The target was a ribbon-helix-helix CopG family protein from Leptogranulimonas caecicola.

Target sequence: MAMTSTAIRFAPEERQWIQAYADMQGKSFSEVVREAVLEAVEDACDLAAYRDALAEDDGTRYSLEEVIEAAMKAE

Starting minibinder sequence: GLKEEVKEIIMKLIVKKDIKEVEKDPEKYIYEFAKILIKFIPLENEKKVEKILKIARKILKEIIEEYKKQ

Folding the sequences together gives this model.
Amino acid sequence: MAMTSTAIRFAPEERQWIQAYADMQGKSFSEVVREAVLEAVEDACDLAAYRDALAEDDGTRYSLEEVIEAAMKAE
Amino acid sequence: GLKEEVKEIIMKLIVKKDIKEVEKDPEKYIYEFAKILIKFIPLENEKKVEKILKIARKILKEIIEEYKKQ
């Protein structure tokens, strides 16, 4: 996969903290930053999806077995 | 436990789906999972919902990666 680069500035203290954390995890600086940012974006998108689903909710509730059966049928 | 219950739901949502299509739009399956979650669990605590969604996303990623090893 082709990667593009983007410059991001950190204060010297921030850079030191991130590098120390990366060393503890056995990861590069770039890996830590990339993983953290992508996880934050995914979490935000998933929460937005939940809020969208909640807005569409009609108030009906089901037992766990009923919900699983409904999900299998609703392809 | 909770993780096993989440996994069961995720597996059923993606059964009969082309895993390549699941990989292209995983948020779709998180949305479908969220609809199920709302119907089953009292949703008074969004902090708990955030944790459950993280578990679901992690499981979905694990399934996708396992499929690619084949």

All structures and binding effects described here were predicted from modelled interfaces, and none was measured.

With arginine in place of the binder's Lys54, the target was predicted to be engaged about as well as by the starting design. The lysine, on helix 4, had lain against the target's Asp43 and formed a salt bridge with it. Arginine kept the bridge without the packing, while the binder's Leu53 picked up a contact with the target's Asp46. Either positive side chain apparently satisfied the aspartate, and the starting design remained the incumbent.

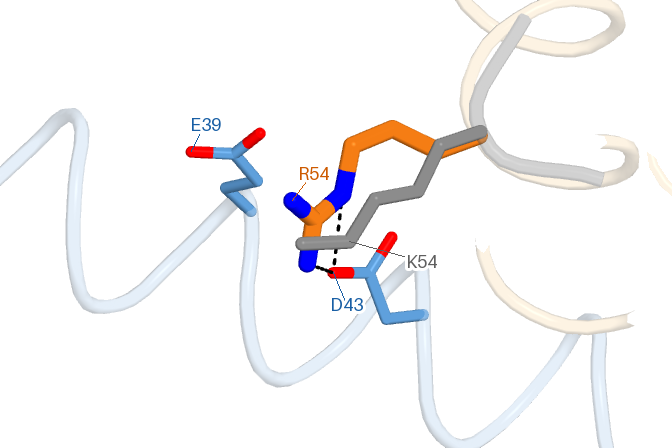
Arginine in place of Lys54 near the target's Glu39 and Asp43, with the old side chain gray, the new one orange and the target's residues blue. The close-ups each come from a single predicted structure, whose polar contacts are dashed; only those that persist from model to model count as bonds in the text.

In silico, phenylalanine in place of Tyr31 lowered affinity for the target. From helix 3, the tyrosine had rested on the target's Ala49, Asp52 and Ala53 and made a hydrogen bond to its Glu56. The mutant could not be placed on the target with confidence. Since phenylalanine lacks only the hydroxyl group, the bond to Glu56 was probably an important anchor, and tyrosine was retained.

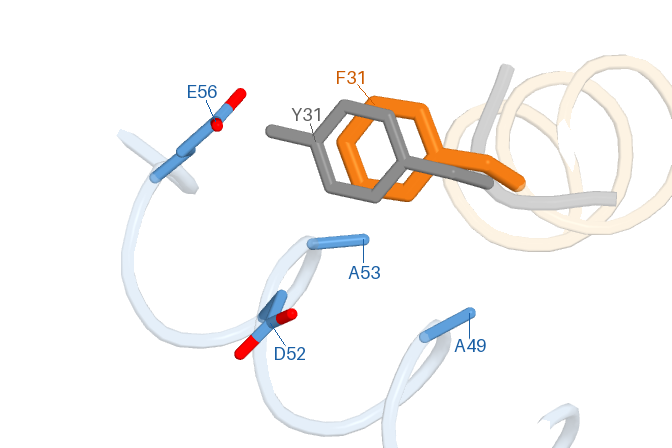
Phenylalanine in place of Tyr31, with the target's Ala49, Asp52, Ala53 and Glu56.

Benchmarked against the incumbent, a mutant with leucine in place of Ile38 and alanine in place of Val49 ranked lower for predicted binding. On helix 3, leucine preserved the isoleucine's contacts with the target's Tyr50, Ala53, Leu54 and Arg61 but no longer reached Asp57. On helix 4, alanine still touched the target's Tyr50, though it had less surface to offer than valine. Elsewhere, contacts were both gained and lost. A looser fit around Tyr50 might explain the decline, but the two replacements could not be judged separately, and neither was kept.

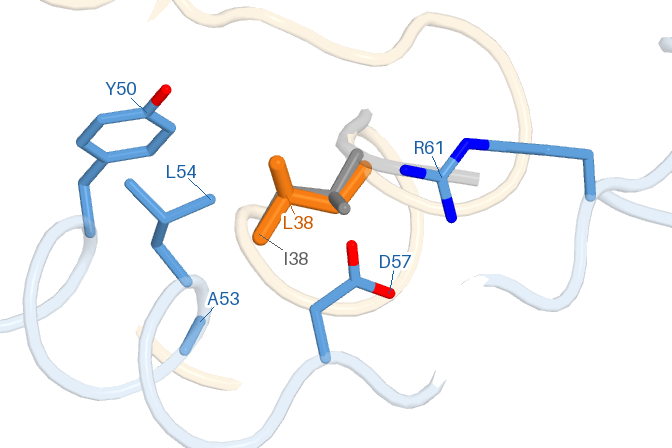
Leucine in place of Ile38, with the target's Tyr50, Ala53, Leu54, Asp57 and Arg61.

Per the model, isoleucine in place of Val15 probably left recognition of the target intact. This helix 1 valine had only grazed the target's terminal Glu75, and isoleucine found no lasting partner. The binder's Leu43 also lost its packing against the target's Tyr50, at no evident cost. Position 15 seemed too peripheral for an extra methylene group to matter, and the incumbent stood.

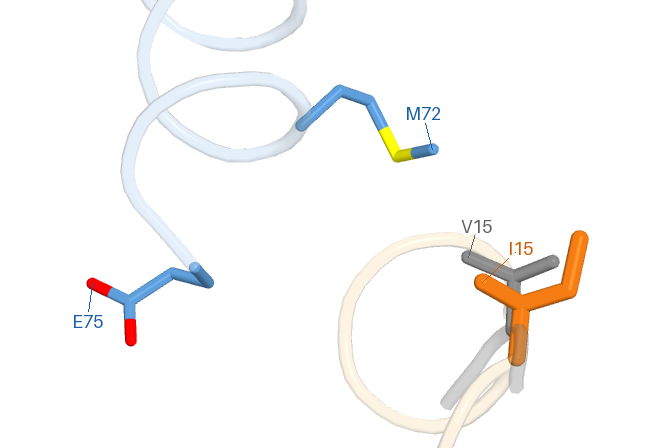
Isoleucine in place of Val15, with the target's Met72 and Glu75.

With tryptophan in place of Phe40 and arginine in place of Lys54, the modelled binder engaged the target better than the incumbent did. At position 40 on helix 3, phenylalanine had touched only the target's Leu64, whereas the larger indole covered Val67 as well. Helix 1 also made new contacts, Ile9 with the target's Val67, and Lys12 and Leu13 with its Ala71. Arg54 maintained the salt bridge to the target's Asp43, while the binder's Ile38 and Lys39 gave up some polar contacts. Because Arg54 alone had made little difference, the gain plausibly came from tryptophan burying more of this nonpolar patch, although it was never tried without the arginine. Both replacements were carried forward in the new incumbent.

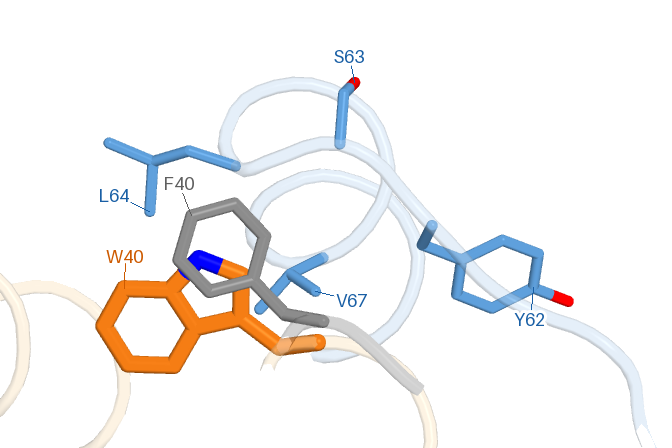
Tryptophan in place of Phe40, with the target's Tyr62, Ser63, Leu64 and Val67.

In silico, lysine in place of Leu43 together with glutamate in place of Arg57 sharply lowered affinity, and no reliable binding geometry emerged. Leu43, in a loop, had been only marginally in touch with the target's Tyr50. Arg57, on helix 4, had lain along the target's Glu42 and formed a salt bridge with its Asp46. Glutamate would forfeit that bridge and bring a negative charge to an acidic surface. Repulsion was thus a reasonable suspect, but a contribution from the lysine could not be excluded. The pair was discarded.

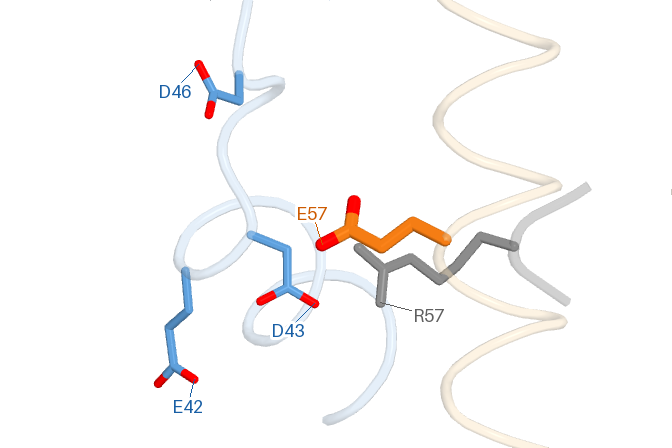
Glutamate in place of Arg57, with the target's Glu42, Asp43 and Asp46.

Set against the incumbent, the mutant with isoleucine in place of Leu37 and tyrosine in place of Arg57 ranked far lower for computed binding. It had no dependable bound structure and was dropped. Leu37, on helix 3, had packed against the target's Tyr50, a fit that isoleucine, which branches closer to the backbone, might have disturbed. Tyrosine at position 57 could not supply the charge that had paired with the target's Asp46. Either change, or both, could have been responsible.

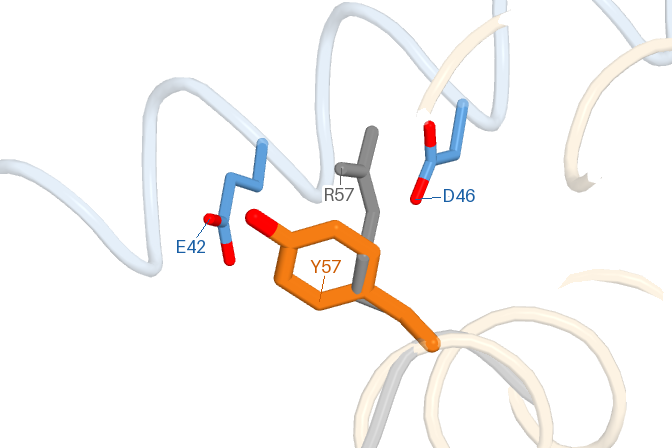
Tyrosine in place of Arg57, laid onto the earlier design's pose, with the target's Glu42 and Asp46.

According to the model, serine in place of Asn45 probably left recognition unchanged. Neither side chain made persistent contact with the target from this loop position, so exchanging one small polar residue for another would be expected to matter little. A new contact between the binder's Lys17 and the target's Glu75 brought no clear benefit, and asparagine stayed.

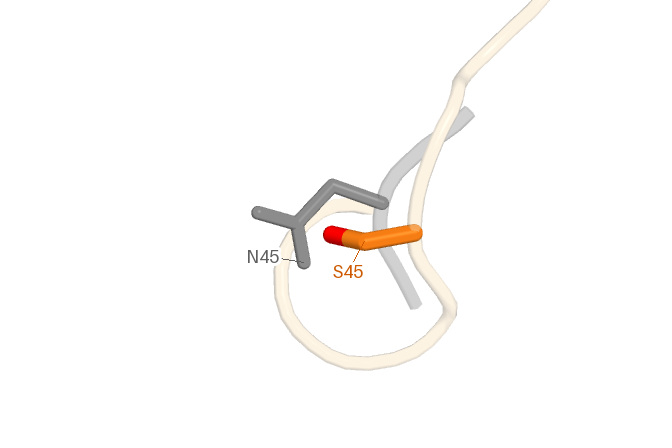
Serine in place of Asn45, with no target residue close enough to be drawn.

With lysine in place of Glu32 and methionine in place of Ile55, predicted engagement of the target matched that of the incumbent. Glu32, on helix 3, had merely brushed the target's Ala74. Lysine reached its Glu75, lying against it and hydrogen bonding to its backbone, but the binder's Lys17 lost its own bond to that backbone. One interaction with the chain end had seemingly been traded for another. Position 55, on helix 4, had no stable target contact with either residue, and neither replacement was adopted.

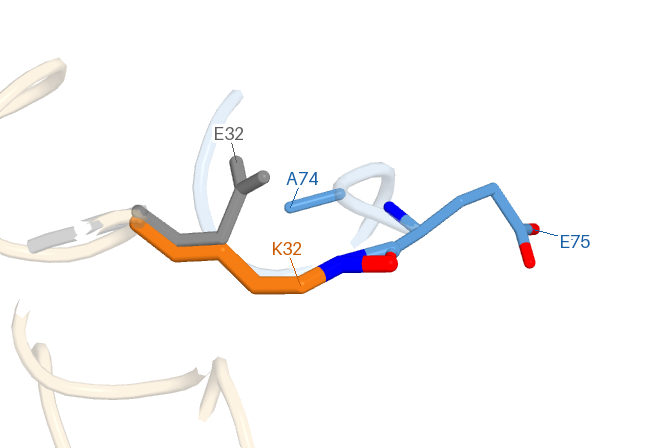
Lysine in place of Glu32, with the target's Ala74 and Glu75.

In the calculations, aspartate in place of Ala34 combined with isoleucine in place of Lys61 greatly reduced affinity and left the binding mode uncertain. Ala34, on helix 3, had sat against the target's Tyr50, where a larger, charged group would probably be hard to bury. Lys61, on helix 4, had formed a salt bridge with the target's Glu42, which isoleucine could not do. Each replacement offered a credible cause, and the incumbent was retained.

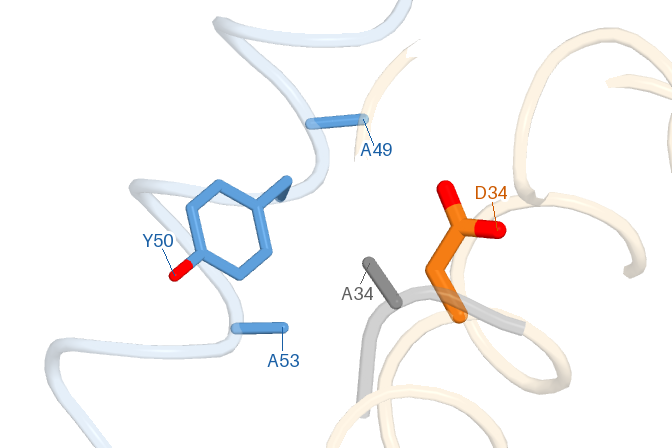
Aspartate in place of Ala34, with the target's Ala49, Tyr50 and Ala53.

Compared with the incumbent, the mutant with leucine in place of Ile36 ranked higher for predicted binding. From helix 3, isoleucine had contacted the target's Val67 and Ala71. Leucine held both and added Tyr62, while the binder's Ile9 gained a contact with the target's Leu64. The two side chains are isomers, so the advantage presumably lay in shape, with leucine branching farther out and filling the nonpolar site more completely. This mutant became the incumbent.

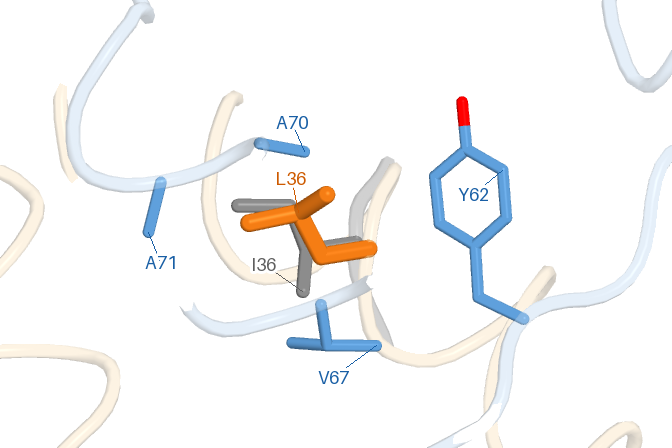
Leucine in place of Ile36, with the target's Tyr62, Val67, Ala70 and Ala71.

Per the model, proline in place of Ile9 along with arginine in place of Lys39 probably impaired recognition. Ile9, on helix 1, had packed against the target's Leu64 and Val67, whereas proline touched Val67 and Ile68. On helix 3, arginine preserved the lysine's salt bridge to the target's Asp58, its packing with Thr60 and Tyr62, and the backbone hydrogen bond to Tyr62. It also came up against the target's Arg61, a like charge. Proline's tendency to distort a helix, the lost Leu64 contact or charge repulsion might each have contributed, and both replacements were set aside.

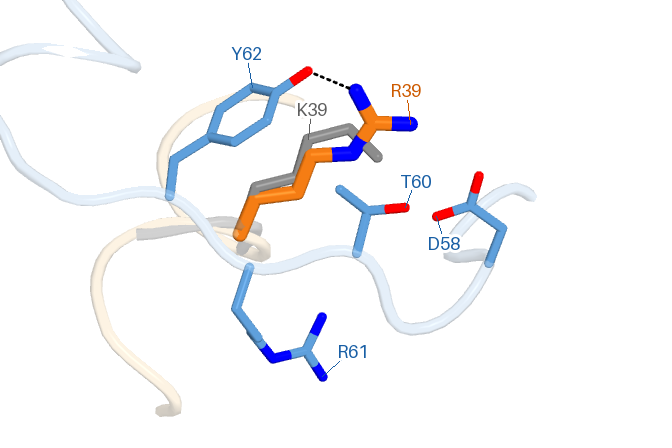
Arginine in place of Lys39, with the target's Asp58, Thr60, Arg61 and Tyr62.

With histidine in place of Leu37, the target was predicted to be engaged far less well than by the incumbent. The leucine had lain against the target's Tyr50, but the mutant yielded no trustworthy complex. As this replacement was made alone, it showed that position 37 was sensitive in its own right. A flat, polar imidazole was probably a poor substitute for leucine's nonpolar bulk and shape, and leucine remained.

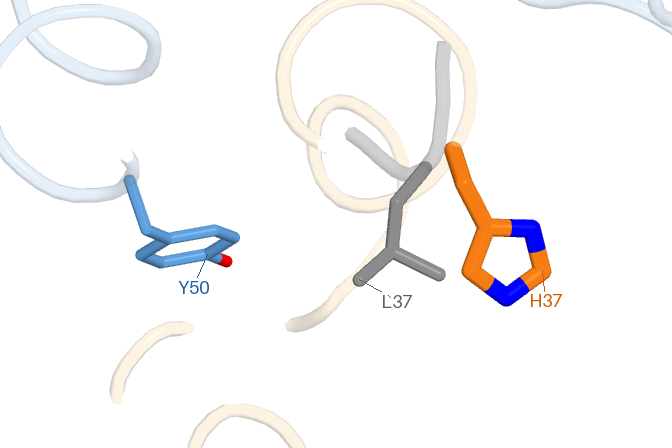
Histidine in place of Leu37, laid onto the earlier design's pose, with the target's Tyr50.

In silico, tyrosine in place of Leu13 with methionine in place of Arg57 caused a large fall in affinity, and the mutant's position on the target was unresolved. Leu13, on helix 1, had touched the target's Ala71, where an aromatic ring might have been too bulky. Methionine could mimic the arginine's aliphatic stem but not its salt bridge to the target's Asp46. Glutamate, tyrosine and methionine at position 57 had now all accompanied severe losses, which suggested a need for positive charge, although each had come with a second replacement. The incumbent was unchanged.

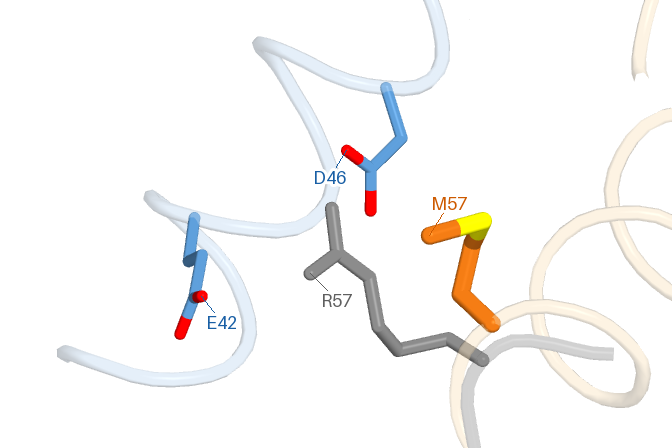
Methionine in place of Arg57, with the target's Glu42 and Asp46.

Benchmarked against the incumbent, a mutant with glycine in place of Glu27 and lysine in place of Glu32 ranked about equally for modelled binding. Glu27, on helix 3, had lacked a consistent target partner, and glycine only skimmed the target's Asp46. Lys32 again formed a hydrogen bond to the backbone of the target's Glu75. That bond appeared to be worth little, perhaps because chain ends tend to be mobile and exposed to water. Neither replacement was carried forward.

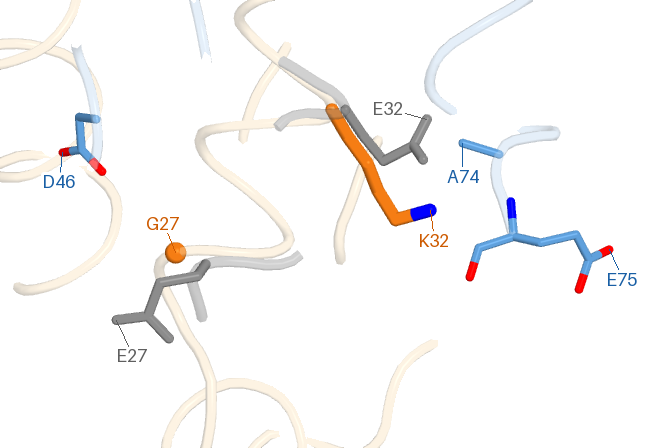
Lysine in place of Glu32 and glycine in place of Glu27, with the target's Asp46, Ala74 and Glu75.

By the model's estimate, serine in place of Ala34 and methionine in place of Ile55 probably left recognition intact. Serine sat against the target's Tyr50 as alanine had, and Met55 again made no regular contact with the target. Position 34 thus seemed to accept a small, uncharged polar group, in contrast to the aspartate that had featured in a large predicted loss. With no advantage gained, the incumbent stood.

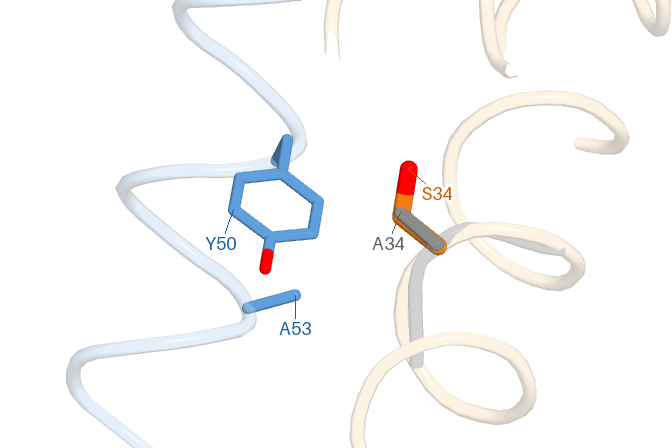
Serine in place of Ala34, with the target's Tyr50 and Ala53.

The best design overall carried leucine in place of Ile36, tryptophan in place of Phe40 and arginine in place of Lys54. It ranked far above the starting design for predicted binding, and its interface was modelled with confidence.

Final sequence: GLKEEVKEIIMKLIVKKDIKEVEKDPEKYIYEFAKLLIKWIPLENEKKVEKILRIARKILKEIIEEYKKQ

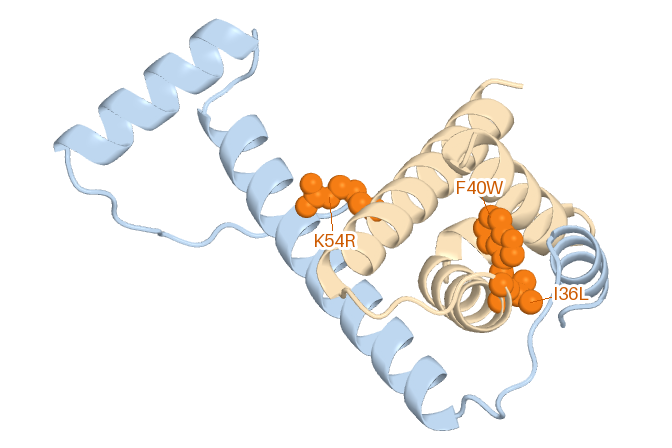
The whole final complex, with the target pale blue, the binder pale orange and the side chains that differ from the start shown as orange spheres.

The predictions favored a binder that covered two nonpolar regions of the target closely. On the patch formed by the target's Tyr62, Leu64, Val67, Ile68 and Ala71, they favored leucine at binder position 36 and tryptophan at 40, supported by Ile9, Lys12 and Leu13 from helix 1. Around the target's Tyr50, they favored leucine at 37 and a small, uncharged residue at 34, with Ile38, Val49 and Leu53 completing the packing. Binder position 31 called for tyrosine, whose hydroxyl could reach the target's Glu56.

The target's acidic residues were met by positive side chains on the binder: lysine or arginine at 54 for Asp43, Arg57 for Asp46, Lys61 for Glu42 and Lys39 for Asp58. Changes at binder positions 15, 27, 32, 45 and 55 offered little. The clearest replacements to avoid were phenylalanine at 31 and histidine at 37. On the weaker evidence of paired replacements, the predictions also disfavored removing the positive charge at 57 or 61, aspartate at 34, proline at 9 and tyrosine at 13.